Interviewer: What is the target?

Designer: SdhE, an FAD assembly factor from Pseudomonadota. The site spans helices and loops, with an arginine-rich stretch, an acidic patch and two tryptophans.

Interviewer: The target sequence is: MNDDVEIRKLKWRCRRGMRELDQLLERWLDTSWRQSGTADRATFLRLLDSEDDRLWKWFLGHEDAPDAELQSLIERIRTR

The starting nanobody is: QVQLVESGGGLVRTGGSLRLSCAASGSILSRNNVKWYRQAPGLQREWIATISRSGSTLYASSVEGRFTGSRENEETVYLYLNNLEPEDTAVYYCEVDDYDTYTDYWGQGTQVTVSS

Modelled complex:
């Protein structure tokens, strides 16, 4: 499959309605997805499956994610 | 064919209130976040609110505390504009990024004019 096509489709899933969050998710997708291993890609897809209002709270720092893998990825996305 | 329609705009005095509606048939509103934007004459379009699929809301700092978004049903979303000021004069748009079709949809807008 063409990674560019998949990345373009994933960018739509990064649109969660909070501009700062959307920019962070898209930046990580643009800069990190291609060089990420299977585990990090799977964790990112799980992150995108989360409800928007939970994502808003996690990225605003109002609530921690429910598991260490998601929380670790969120912290890396927030810093790069 | 998907068509978002805004309504509820009008002329109101400073301190007044309006209720804007965003309507669409089918599930386009219920399956997606609904965003509100506004565009004042000569300025760029400004995001002002998002109402998630579950009804949670997020607001721009310029309107927080004065505007309230809510879902009425699967086909209608409201934006309540309170304590309006002349700076709120703009065309107000609703917008959806639809994940099912990979397309963004916009309404044609509804004019809000706030007189002093």
């Amino acid at each position: 499959m063409n990674d560019d096509v998949e990345i373009r489709k994933l960018k739509w899933r990064c649109r969660r309605g909070m501009r700062e969050l959307d920019q962070l998710l898209e930046r990580w997708l643009d800069t990190s997805w291609r060089q990420s291993g299977t585990a990090d890609r799977a964790t990112f897809l799980r992150l995108l499956d989360s409800e928007d209002d939970r994502l808003w709270k996690w990225f605003l720092g109002h609530e921690d994610a429910p598991d260490a893998e998601l929380q670790s990825l969120i912290e890396r996305i927030r810093t790069r | 064919q998907v068509q978002l329609v805004e309504s509820g705009g009008g002329l109101v005095r400073t301190g007044g209130s309006l209720r804007l509606s965003c309507a669409a048939s089918g599930s386009i509103l219920s399956r997606n976040n609904v965003k509100w934007y506004r565009q004042a004459p000569g300025l760029q379009r400004e995001w002002i609110a998002t109402i998630s699929r579950s009804g949670s809301t997020l607001y721009a700092s310029s309107v927080e505390g004065r505007f309230t978004g809510s879902r009425e049903n699967e086909e209608t979303v409201y934006l309540y504009l309170n304590n309006l000021e002349p700076e709120d004069t703009a065309v107000y748009y609703c917008e959806v990024d639809d994940y099912d079709t990979y397309t963004d949809y916009w309404g044609q807008g509804t004019q809000v004019t706030v007189s002093s």

How do they meet?

Designer: Numbering sequentially along each chain, the nanobody's CDR1 loop reaches target Arg16 and Asp52, CDR2 lies around target Trp56, and CDR3 covers target Trp12. All structures and outcomes here are computed, not measured.

Interviewer: What does the first step, N33D+S56G, do?

Designer: It is predicted to impair binding greatly, leaving no reliable pose. Binder Asn33 originally hydrogen-bonds to target Asp52 and the Arg16 backbone, and binder Ser56 to target Asp53. Aspartate may repel Asp52, while glycine lacks serine's hydroxyl.

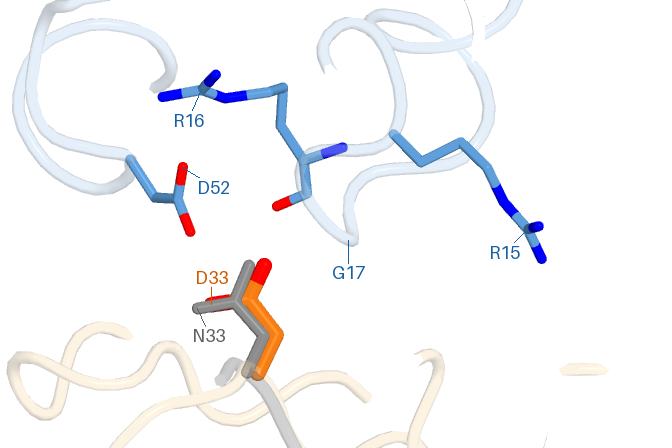
N33D, old side chain gray and new orange, with target Arg16 and Asp52 in blue. Only one of the repeated predictions is pictured each time, with dashes for its possible hydrogen bonds; only those that persist from model to model count as bonds in the text.

Interviewer: And S52M+L58V?

Designer: Predicted binding is badly impaired, and the placement is uncertain. Binder Ser52 and Leu58 both start against target Trp56, with Leu58 also meeting target Met18. Methionine may crowd this spot, and valine may fall short.

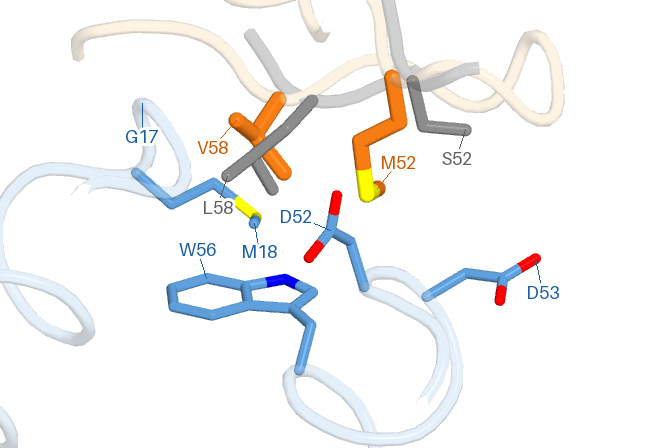
S52M+L58V near target Met18 and Trp56.

Interviewer: What about L58E+Y99F?

Designer: A large impairment is predicted, with no dependable pose. Glutamate would put charge against nonpolar target Met18 and Trp56. Phenylalanine lacks the hydroxyl that probably links binder Tyr99 to the target's Arg15 backbone.

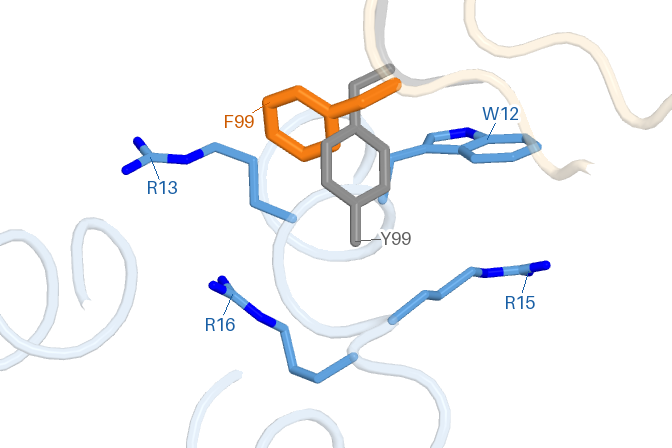
Y99F overlaid on the earlier pose, near target Trp12 and Arg15.

Interviewer: S52W+Y102F?

Designer: This too is predicted to impair binding severely, and the complex is poorly defined. Tryptophan may not fit beside target Trp56, though the step also alters binder Tyr102, which rests on target Lys9 and Trp12.

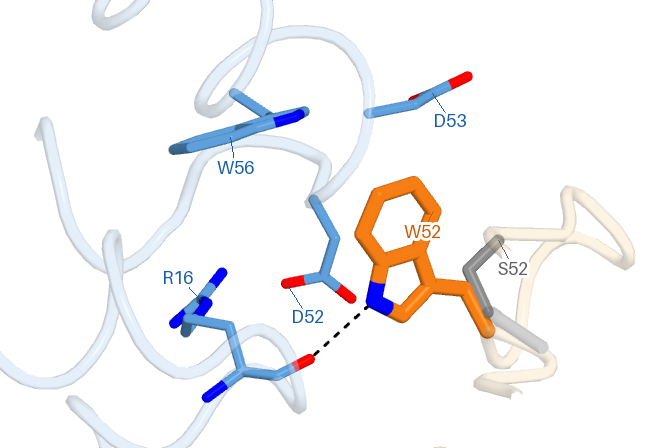
S52W near target Asp53 and Trp56.

Interviewer: How does L58F+T103L fare?

Designer: Modelled binding is heavily impaired, without a clear pose. Binder Thr103 only grazes target Trp12, so I suspect the rigid ring at 58 fits target Met18 and Trp56 poorly, but neither mutation is isolated.

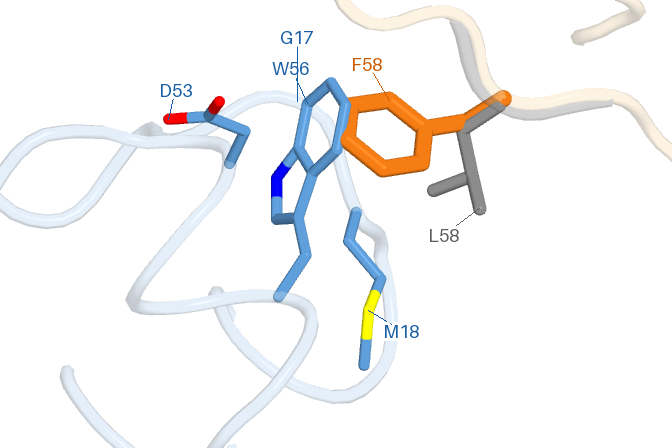
L58F overlaid on the earlier pose, near target Met18 and Trp56.

Interviewer: And Y99R+D104S?

Designer: That is predicted to improve binding, giving the best design so far. In CDR3, Arg99 keeps tyrosine's contact with target Trp12 and adds Arg13, but loses the backbone hydrogen bond and approaches the positive charges of target Arg13 and Arg16. Binder Ser104 remains peripheral, brushing target Trp12 and now Arg15. These contacts don't clearly explain the gain.

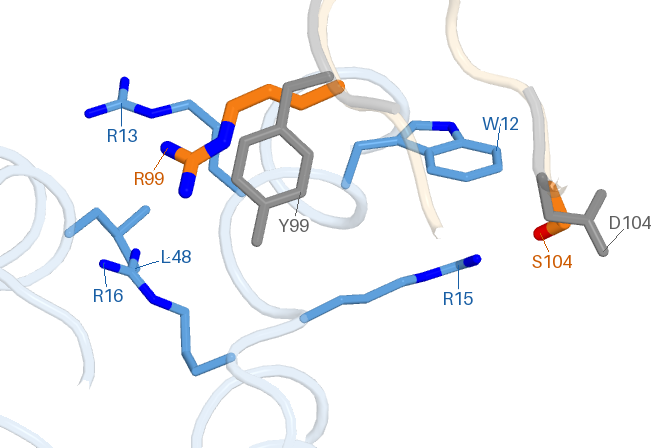
Y99R+D104S near target Trp12, Arg13, Arg15 and Arg16.

Interviewer: From there, D97S+R99S?

Designer: The prediction is sharply impaired binding and no trustworthy pose. Serine cannot replace binder Asp97's salt bridge to target Arg15, and is probably too short to reproduce Arg99's packing against target Trp12 and Arg13.

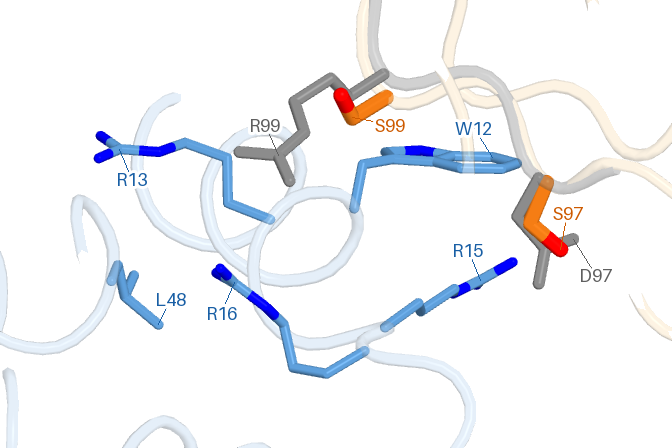
D97S+R99S overlaid on the earlier pose, near target Trp12, Arg13 and Arg15.

Interviewer: What does S52L+T57W do?

Designer: It is expected to impair binding greatly, and no convincing complex emerges. Binder Ser52 sits against target Trp56 while Thr57 skims it, so enlarging both may crowd that ring.

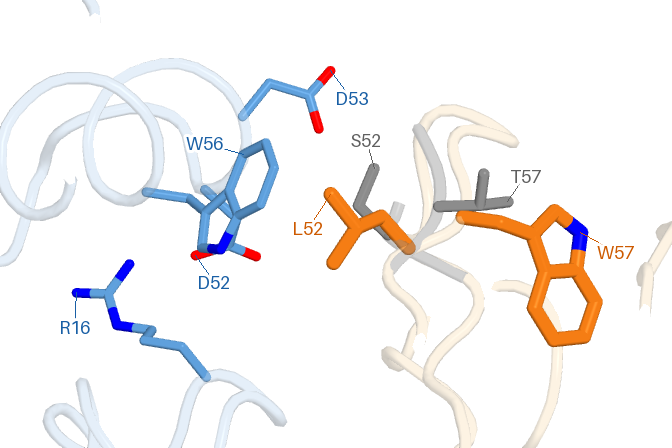
S52L+T57W near target Asp53 and Trp56.

Interviewer: S52T+S104E?

Designer: Again, predicted binding is much impaired and the pose doubtful. Even one extra methyl may be too much beside target Trp56, though glutamate at binder position 104, near target Trp12 and Arg15, could also be responsible.

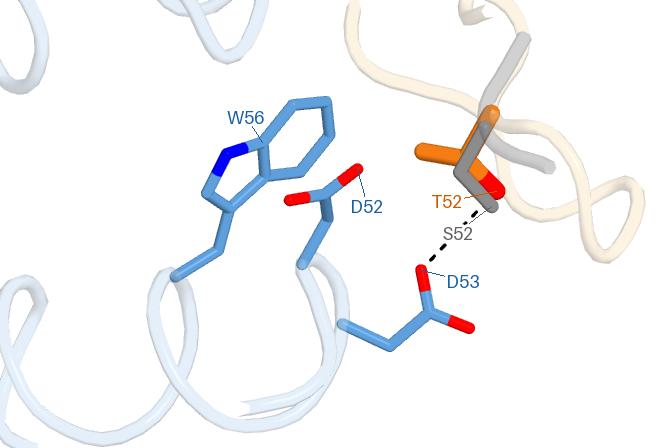
S52T near target Asp52, Asp53 and Trp56.

Interviewer: And T50I+L58M?

Designer: The pair is predicted to impair binding severely, leaving the placement unresolved. Isoleucine has no hydroxyl to preserve binder Thr50's hydrogen bond to the target's Gly17 backbone. Flexible methionine may also fit target Met18 and Trp56 less well than leucine.

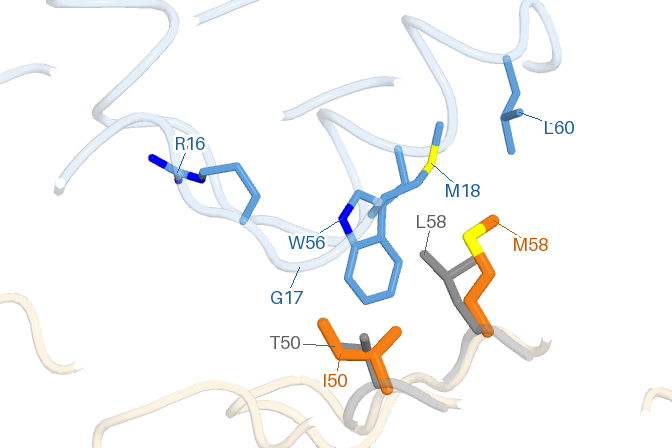
T50I+L58M near target Gly17, Met18 and Trp56.

Interviewer: What about L58S+Y102V?

Designer: Computed binding is strongly impaired, with no reliable arrangement. Both side chains shrink, probably sacrificing packing against target Met18 and Trp56 on one side and Lys9 and Trp12 on the other.

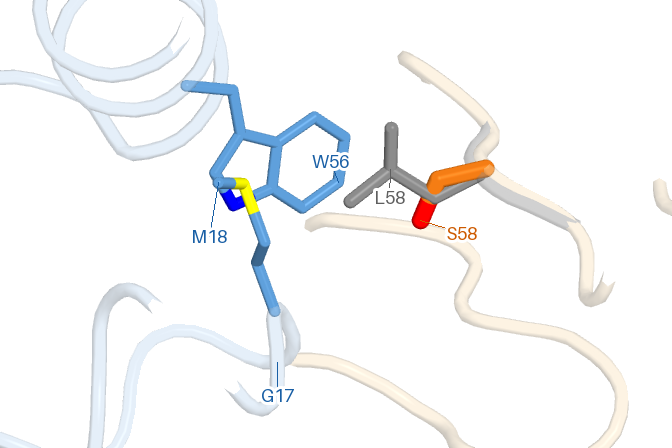
L58S overlaid on the earlier pose, near target Met18 and Trp56.

Interviewer: Y102L+T103S?

Designer: Binding is predicted to improve, and both mutations join the best design so far. Binder Leu102 keeps tyrosine's contact with target Trp12 but loses Lys9, while Ser103, like threonine, only grazes Trp12. An aromatic ring at 102 seems unnecessary, though no new contact accounts for the gain.

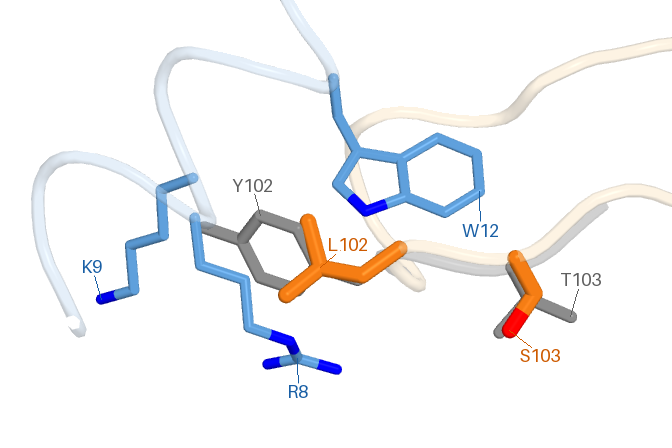
Y102L+T103S near target Lys9 and Trp12.

Interviewer: How does S56R+S103R fare?

Designer: A major impairment is predicted, and the pose is uncertain. Arginine might seem suited to target Asp53, but its length could disrupt binder Ser56's hydrogen bond there. The other arginine adds bulk near target Trp12.

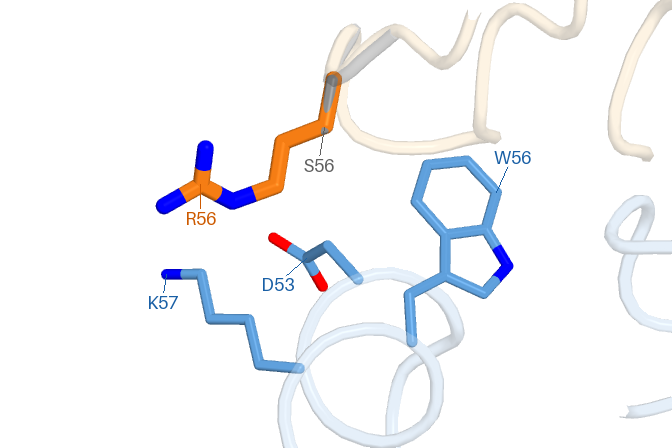
S56R overlaid on the earlier pose, near target Asp53 and Lys57.

Interviewer: And D97G+L102I?

Designer: Modelled binding is badly impaired, with no dependable complex. Glycine removes the charge that pairs with target Arg15, and both mutations may disturb packing against target Trp12.

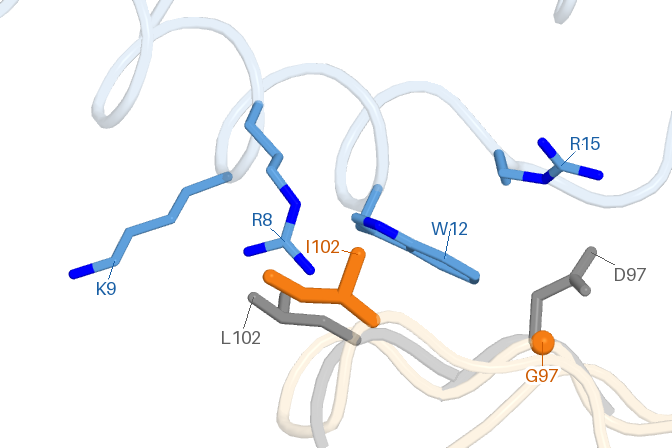
D97G+L102I overlaid on the earlier pose, near target Trp12 and Arg15.

Interviewer: What about S54K+T57V?

Designer: This step is predicted to improve binding and becomes the best design so far. In CDR2, Ser54 only brushes target Asp53, whereas Lys54 lies against target Glu51. Binder position 57 still skims target Trp56, and binder Ser56 loses its packing against Asp53. Lysine plausibly suits this acidic patch, but valine may contribute too.

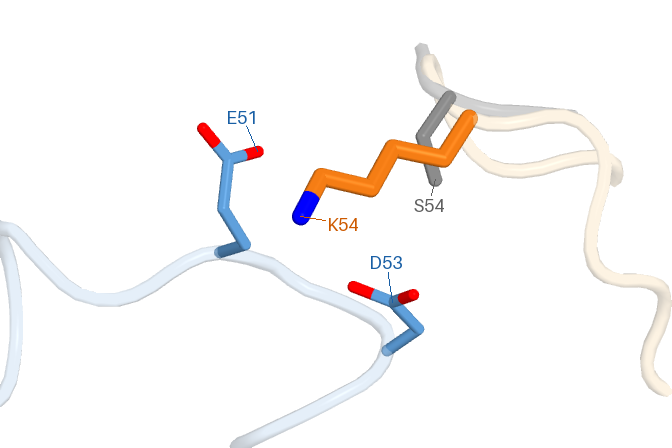
S54K near target Glu51 and Asp53.

Interviewer: T50P+S104E?

Designer: Predicted binding is greatly impaired, and the pose shifts. Binder Pro50 meets target Met18 and Trp56 but loses threonine's hydrogen bond to Gly17. Binder Glu104 gains a salt bridge to target Arg19, and binder Asn33 and Lys35 add contacts. However, binder Arg53 and Lys54 lose target Glu51, and Leu58 loses target Met18. Those losses apparently outweigh the gains.

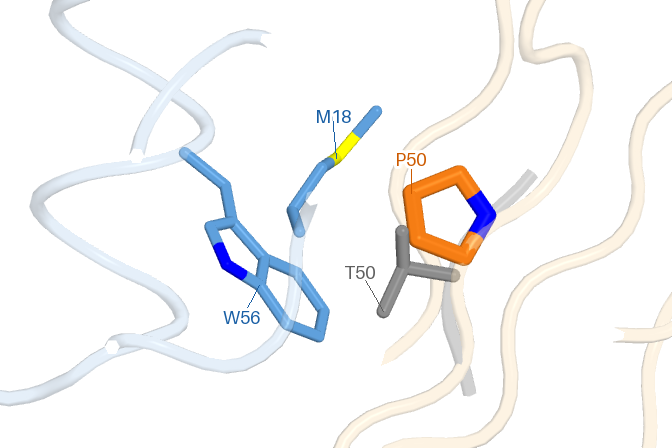
T50P near target Met18 and Trp56, with the old binder overlaid on the new pose.

Interviewer: And R99L+S104A?

Designer: It is predicted to impair binding markedly. Binder Arg99 by now packs only against target Arg13; leucine keeps that contact, adds Trp12 and removes the like-charge pairing. Binder Ala104 grazes target Trp12 but no longer Arg15. The contacts leave this loss unexplained.

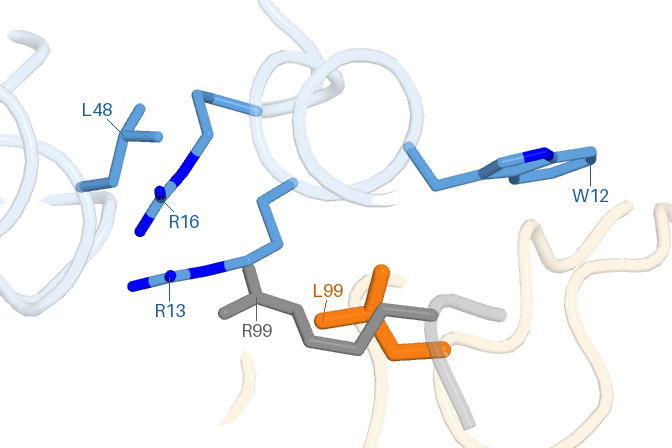
R99L near target Trp12, Arg13 and Arg16.

Interviewer: Which design is best overall?

Designer: The one carrying S54K+T57V+Y99R+Y102L+T103S+D104S, which is predicted to improve binding greatly over the start, with a confidently modelled interface.

Its sequence is: QVQLVESGGGLVRTGGSLRLSCAASGSILSRNNVKWYRQAPGLQREWIATISRKGSVLYASSVEGRFTGSRENEETVYLYLNNLEPEDTAVYYCEVDDRDTLSSYWGQGTQVTVSS

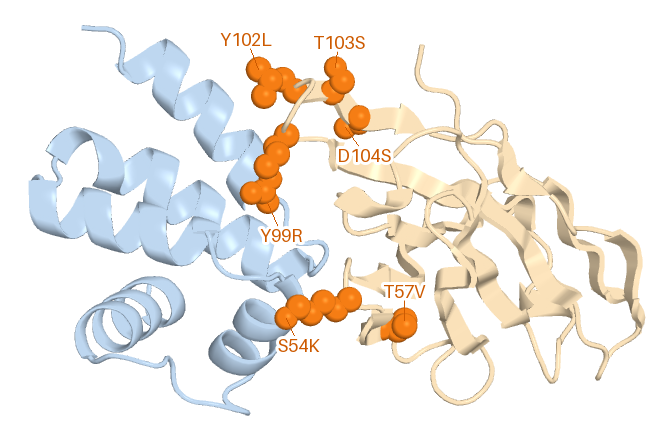
The final complex, target pale blue and binder pale orange, with mutated side chains as orange spheres.

Interviewer: What does this target want from a binder?

Designer: The predictions favor keeping the binder's polar anchors: Asn33 for target Arg16 and Asp52, Thr50 for the Gly17 backbone, and acidic Asp97 for Arg15. They favor small Ser52 and aliphatic Leu58 against target Trp56, basic Arg53 and Lys54 beside target Glu51, nonpolar Leu102 on target Trp12, and long Arg99 against target Arg13, despite its charge.

They disfavor designs that enlarge binder position 52, replace Leu58 or Ser56, put glutamate at 104, or remove those anchors. Because every step pairs two mutations, each single-position preference remains an inference.